# Reading an antibody interface with N(4)-acetylcytidine amidohydrolase

The surface this antibody Fv covers on Shewanella N(4)-acetylcytidine amidohydrolase combines a hydrophobic helical face with loops bearing aromatic and acidic side chains. All structures here are computed, and every gain, loss or tie in binding is likewise an estimate rather than a measurement.

Target sequence: MLTKITFFERFEQDILSGAKTITLRDEAESHVFAGQILPVSTFEDDRWFCDIEVIEVVPVLFSELTEQHAAQENMTLPELRRVIQEIYPGLEQLFQIRFCLVQ

Starting Fv: VH: QLQLQESGPGLVKPSETLTLTCTVSGGSISSGSADSVWIRQPPGKGLEWIGHIDYNGITYYNPSLKSRVTVSVDTSKNQFSLKLNSVAATDTALYYCARLLIVFDSVMILIWGQGTLVTVSS VL: QSALTQPASVSGSPGQSITISCTGTSSNIGGSEGVSWYQQHPGKAPELMIYKVSERPSGVSDRFSGSKSGNTASLTISGLQAEDEADYYCSSYAGGHTFVFGGGTKLTVL

Predicted complex (target, then binder):
Amino acid sequence: MLTKITFFERFEQDILSGAKTITLRDEAESHVFAGQILPVSTFEDDRWFCDIEVIEVVPVLFSELTEQHAAQENMTLPELRRVIQEIYPGLEQLFQIRFCLVQ
Amino acid sequence: QLQLQESGPGLVKPSETLTLTCTVSGGSISSGSADSVWIRQPPGKGLEWIGHIDYNGITYYNPSLKSRVTVSVDTSKNQFSLKLNSVAATDTALYYCARLLIVFDSVMILIWGQGTLVTVSS
Amino acid sequence: QSALTQPASVSGSPGQSITISCTGTSSNIGGSEGVSWYQQHPGKAPELMIYKVSERPSGVSDRFSGSKSGNTASLTISGLQAEDEADYYCSSYAGGHTFVFGGGTKLTVL
């Protein structure tokens, strides 16, 4: 089980504002559970900036990615698909982690 | 397939401004998962990051070059550019544009241009 | 001076293993998972070999492996082959959204 989660600093304000509530991860980074509270830090320098509560963790087939998934990554759907294929060619499944900010 | 191609002058006189353009094909330059990056390599030397620009237009520069460098994006042409002011012989280098992927929990430069040699000489 | 220190050169014979070190600080190597390695053959653009300390992109041989201990990252090439002769650069993406590259290591296969 993950005991913390990191995001790139460019997403910090989106998370704090509530605009970003979904992240896509591979299986290795998907070991969280609904109700779990996770400290969140920046990828770049591991600076804590908030806590989140995991709402759900669900598998998502690559072929079933939506424009909503892409918008949460600040991309269009074609861009998201292209990026995933560049990094993980032949990947069939990702995990959607939906979360909310703990105040 | 996303590809990057540098273009610009091969020769620039000392004290002038170097302007290079990188044309992106096979995909969009505008992406929340990718920054547009300039990197250079002086002949026989190592790689040096110049700067990069994110999808919101925020720029980050190598401190040693920050006073002289500007990176910009023209989304309508699917291009990004490097402007380096007041060049000297030490700015002679092979200049690469590149695509920095910053997505999920991964960061990498997967896609590079071919590089364009710029010589600073009278 | 490069912020990341690599040996200027290493050499090995075909079939051997070699390791290239990349030493930085707690702010750029120790505390960052954004460590990458690039291979550059003469006249070619660099090519990504390792990202996120130890991950291989698709198409890169499992003879290439990466690791990190404290403030030192390492690239290990096993089963050394003639085509592995190239320059190798480590890099770090860290605080302040900065990239730094190591000074590069020339690998010679004897």

Numbering is sequential along each chain and follows no antibody scheme. Binder residues are marked heavy or light; all others belong to the target. Each variant is made from the incumbent, the best design so far, and compared with it.

## The loops around target R10, E44 and N74

In what direction, if any, would heavy G32Y + heavy I102L + light H97T move binding?

Prediction: It stays about where it is.

In CDR-H1, heavy Y32 trades glycine's backbone hydrogen bond with target N74 for hydrogen bonds with R10 and packing against R10, F11 and N74. Heavy L102 in CDR-H3 still touches F8 and R10, while light T97 in CDR-L3 leaves E9 for E44. Gains and losses may cancel, and the starting design remains the incumbent.

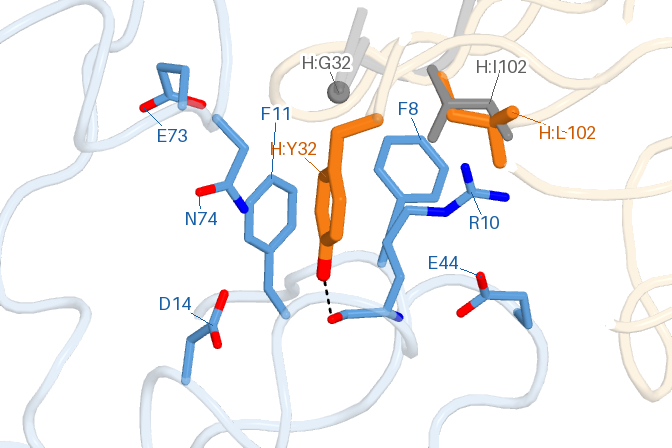
Heavy G32Y + heavy I102L near target F8, R10, F11 and N74, with old side chains gray, new ones orange and target residues blue. Throughout, dashed lines are the polar contacts of just the one model drawn; a bond that most other predictions lack is treated as absent in the text.

Is heavy I102M + heavy V107L + light G34I expected to enhance or reduce affinity?

Prediction: It is expected to reduce it.

Heavy M102 keeps its neighbors, but heavy L107 moves from target F8 and F43 to I87, and light I34 in CDR-L1 settles against F43. The pose shifts, and the salt bridge between heavy D35 and target R10 breaks. The space near F43 may not accommodate the added bulk.

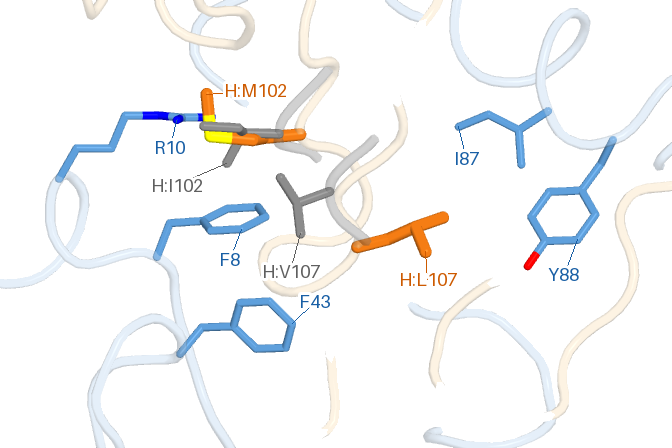
Heavy I102M + heavy V107L with target F8, R10, F43 and I87.

True or false: heavy S31T binds less tightly than the incumbent.

Prediction: False; binding is roughly equal.

Threonine, larger by a methyl group, rests against target E79, which serine only grazes. A salt bridge forms between heavy R99 and target E86, but heavy G32 loses its bond with N74, suggesting an even trade.

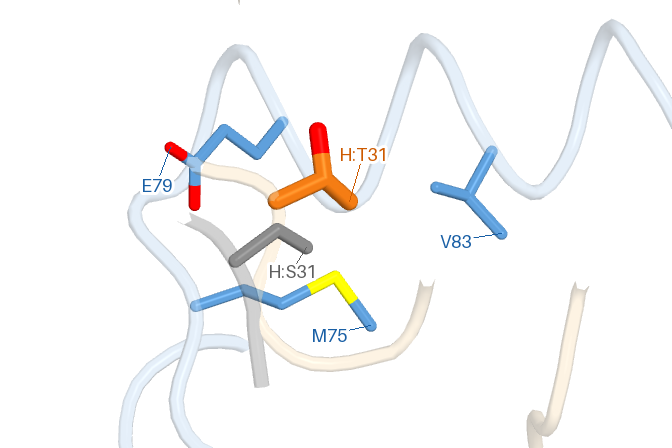
Heavy S31T beside target M75, E79 and V83.

What is the net effect of light Y51L + light Y93R + light H97Y?

Prediction: A net loss in binding.

Light Y93 lies against target F8 and E44, whereas arginine hardly reaches E44. Light L51, in the framework, loses faint contact with I87 and Y88, and light Y97 preserves the hydrogen bond to E9. The pose shifts. Lost aromatic packing is a plausible cause, though no mutation is isolated.

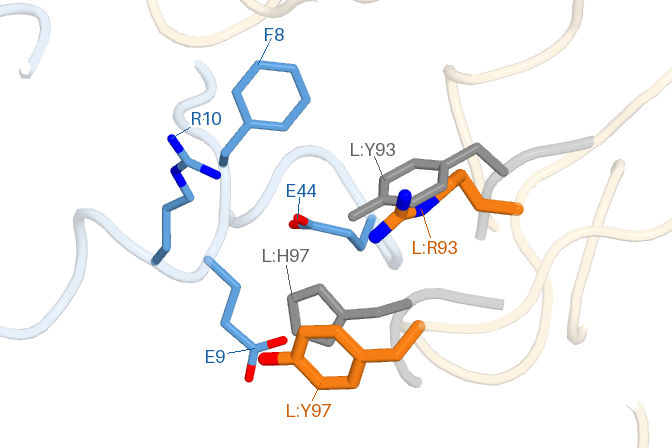
Light H97Y + light Y93R with target F8, E9 and E44.

Does heavy I102M alone help, hurt or make no difference?

Prediction: It is about neutral.

Methionine retains isoleucine's packing against target F8 and meets R10 through a backbone hydrogen bond instead. Although the pose shifts and heavy D35 loses its salt bridge, the site seems to tolerate either hydrophobic side chain.

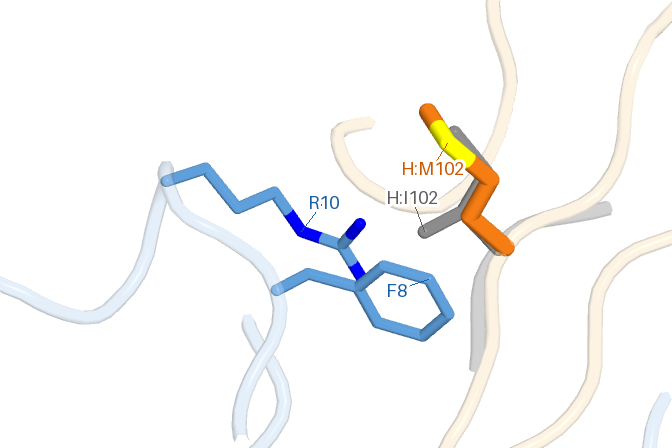
Heavy I102M beside target F8 and R10.

## The rim at CDR-L2 and CDR-H1

Does light S58M bind less well than the incumbent?

Prediction: Yes, probably.

Both side chains touch target P89, so the longer one finds no new partner. Across the interface, heavy-chain contacts with N74 and R10 disappear. The local contacts do not explain the result.

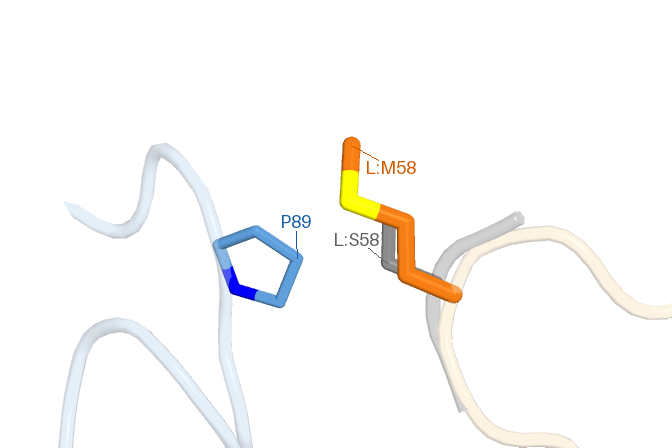
Light S58M next to target P89.

Which way, if any, would heavy G32S move binding?

Prediction: Probably downward.

Serine keeps the backbone bond with target N74 and adds hydrogen bonds with R10, E73 and N74, while heavy V103 loses contact with I87. The contacts offer no clear explanation, and extra hydrogen bonds do not guarantee a predicted gain.

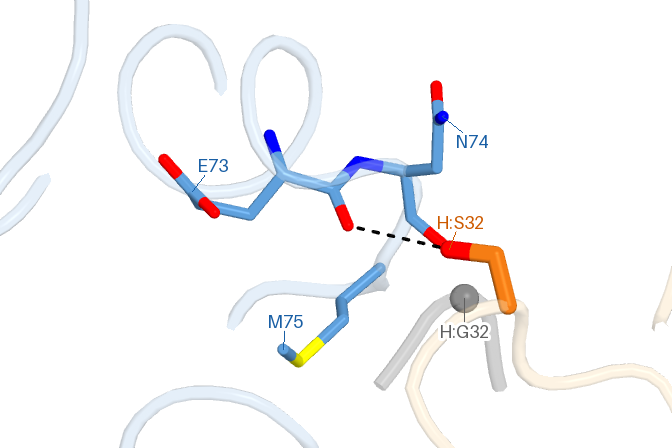
Heavy G32S with target E73, N74 and M75.

Is heavy S30Y expected to be affinity-enhancing or affinity-reducing?

Prediction: Neither.

Serine only brushes target E79, and tyrosine finds no lasting partner, suggesting that this position lies outside the working interface. The starting design is still the incumbent.

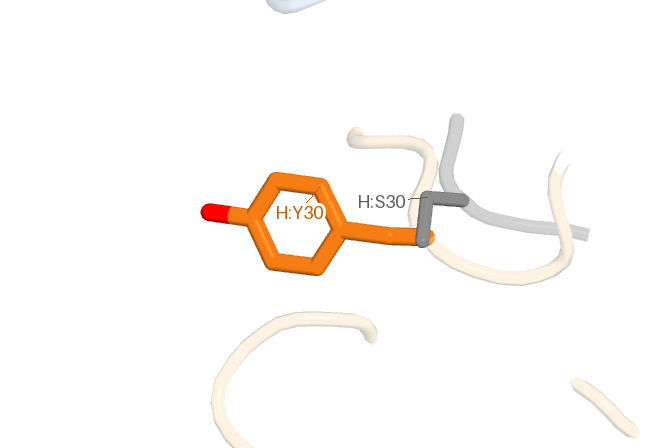
Heavy S30Y, with no target residue close enough to be drawn.

## The CDR-H3 tip and neighboring heavy loops

True or false: heavy I102M + heavy S106T + light H97N binds less tightly than the incumbent.

Prediction: True.

Heavy M102 stays against target F8 and R10. Heavy T106 reaches I87, where serine only skims F8 and Y88. Light N97 keeps the hydrogen bond to E9 but loses histidine's packing. Elsewhere, heavy F104, heavy M108 and light Y93 lose hydrophobic contacts, which may account for the decline.

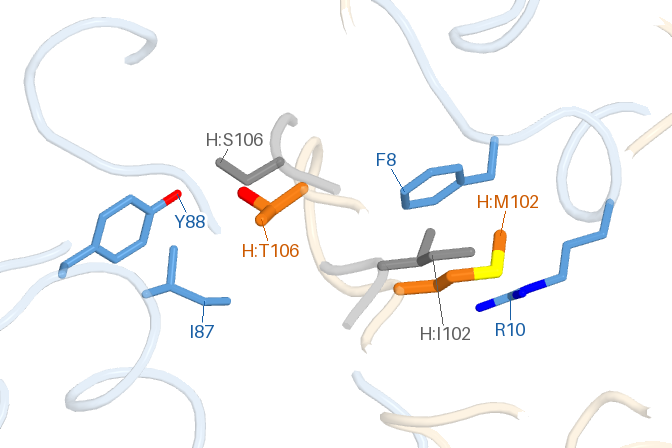
Heavy I102M + heavy S106T with target F8, R10, I87 and Y88.

What is the net effect of heavy N56R + heavy V103F + heavy F104M?

Prediction: A slight gain in binding, making this the incumbent.

Heavy V103 touches only target V83 and I87; phenylalanine also reaches E73, M75, L80, I84 and Y88. It takes over much of the patch held by heavy F104, whose replacement lies along L24, R25 and Y88. In CDR-H2, heavy R56 makes a contact with R10 that asparagine lacks. Better filling of the hydrophobic face may explain the gain, but the credit belongs to the set.

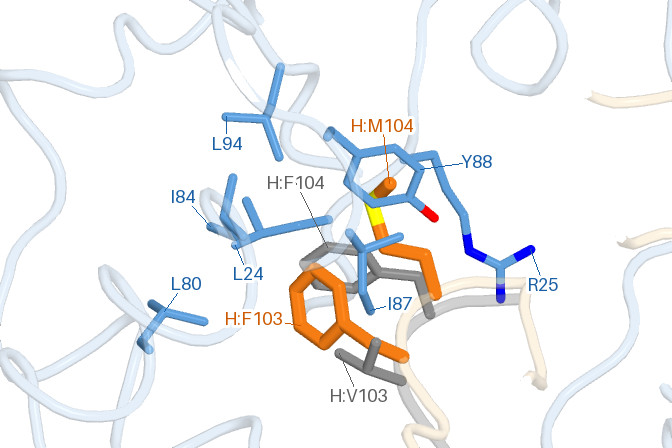
Heavy V103F + heavy F104M among target L24, L80, I84, I87 and Y88.

Rate the reversal heavy M104F: helps, hurts or neutral?

Prediction: It probably hurts binding.

The ring keeps methionine's contacts with target L24, R25 and Y88 and adds L94. Meanwhile, heavy S33 loses its packing against V83, and heavy Y55 its packing against N74. These more distant losses may outweigh the addition, and methionine stays.

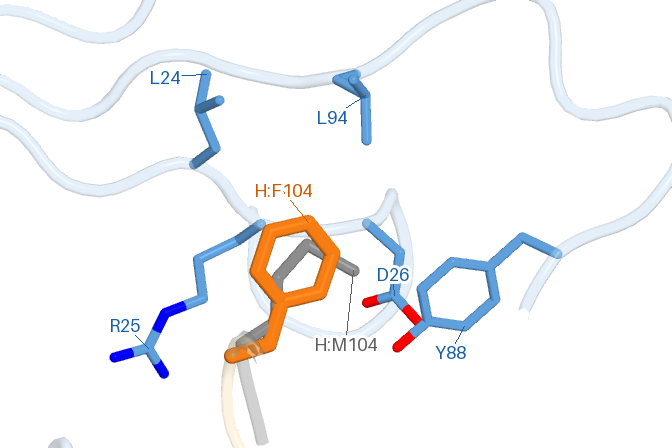
Heavy M104F with target L24, R25, Y88 and L94.

Does heavy D105N bind less well than the incumbent?

Prediction: No, it binds slightly better and is carried forward.

Aspartate puts a negative charge near target D26 and E29. Asparagine, similar in size but neutral, hydrogen-bonds to T6 and E29, and light K52 gains a salt bridge with E29. Relief of charge repulsion is the likely reason.

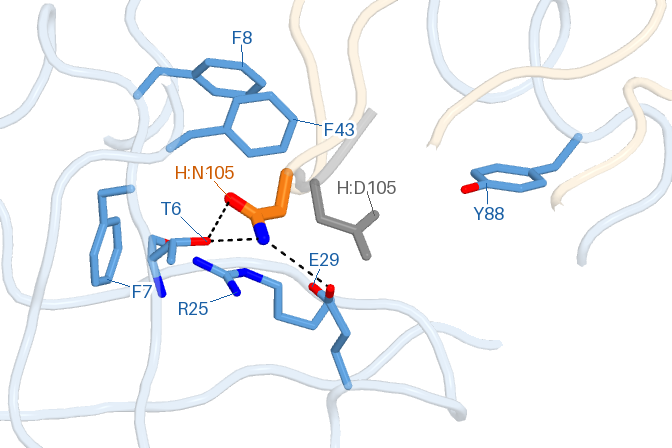
Heavy D105N among target T6, R25, E29 and F43.

In what direction, if any, would heavy G32S + heavy S33A + heavy I102M move binding?

Prediction: Upward, and this variant becomes the incumbent.

Heavy S32 replaces the backbone bond to target N74 with packing there and hydrogen bonds to R10 and the E73 backbone. Heavy A33 keeps V83 but releases M75, and heavy M102 still lies against F8 and R10. Singly, in the starting design, heavy G32S is probably unfavorable and heavy I102M neutral. The gain could therefore reflect the alanine, the combination or the mutations already adopted.

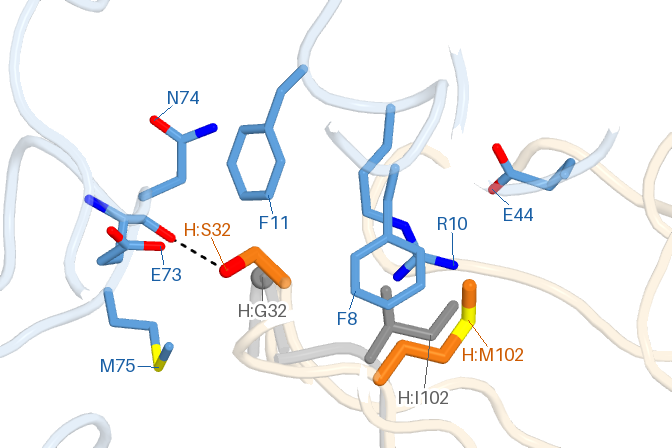
Heavy G32S + heavy I102M with target F8, R10, E73 and N74.

In this background, is heavy M104F expected to enhance or reduce affinity?

Prediction: Neither, so the incumbent stands.

Phenylalanine adds target I84, I87 and L91 to methionine's contacts. However, heavy L101 loses I87 and heavy S106 loses its hydrogen bond to Y88, so the ring may gain only at its neighbors' expense.

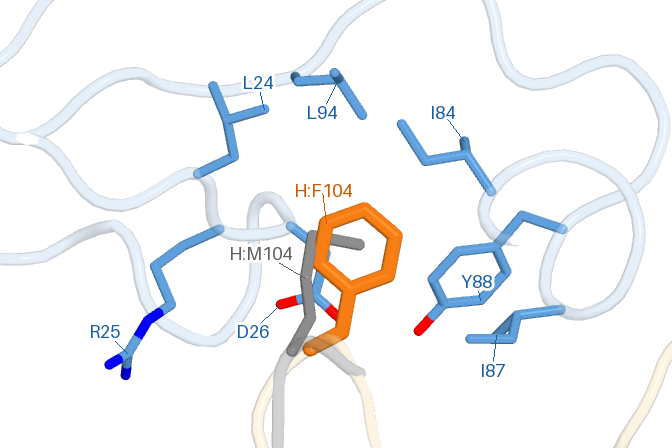
Heavy M104F among target L24, I84, I87, Y88 and L91.

## The whole interface

The best design carries heavy G32S + S33A + N56R + I102M + V103F + F104M + D105N and an unchanged light chain. It is predicted to bind far better than the start, with a confidently modelled interface.

Final Fv: VH: QLQLQESGPGLVKPSETLTLTCTVSGGSISSSAADSVWIRQPPGKGLEWIGHIDYRGITYYNPSLKSRVTVSVDTSKNQFSLKLNSVAATDTALYYCARLLMFMNSVMILIWGQGTLVTVSS VL: QSALTQPASVSGSPGQSITISCTGTSSNIGGSEGVSWYQQHPGKAPELMIYKVSERPSGVSDRFSGSKSGNTASLTISGLQAEDEADYYCSSYAGGHTFVFGGGTKLTVL

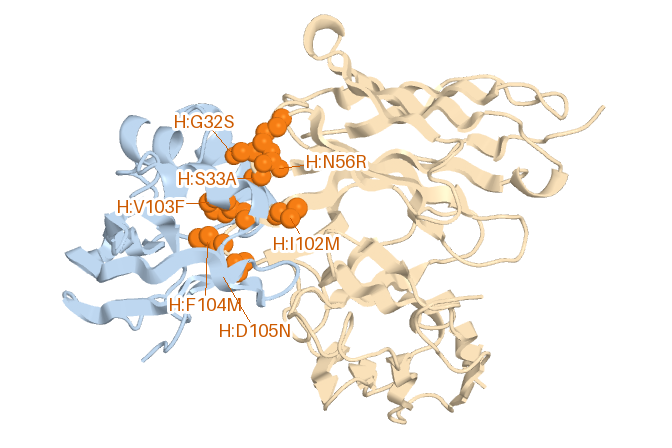
The final complex, with the target pale blue, the binder pale orange and side chains that differ from the start as orange spheres.

The predictions favor a largely hydrophobic CDR-H3: an aromatic ring at heavy 103 against target L80, V83, I84 and I87, paired with methionine at heavy 104, where phenylalanine then offers no advantage. Heavy 102 accepts isoleucine or methionine against F8, while heavy 105 does better with a neutral amide than an acid near D26 and E29.

Around this core, the favored design has small residues at heavy 32 and 33, and salt bridges from heavy D35 to target R10, heavy R99 to E86 and light K52 to E29. The predictions lean against methionine at light 58. They also discourage enlarging heavy V107 and light G34 or replacing light Y93 with arginine, although that evidence comes only from combined mutations.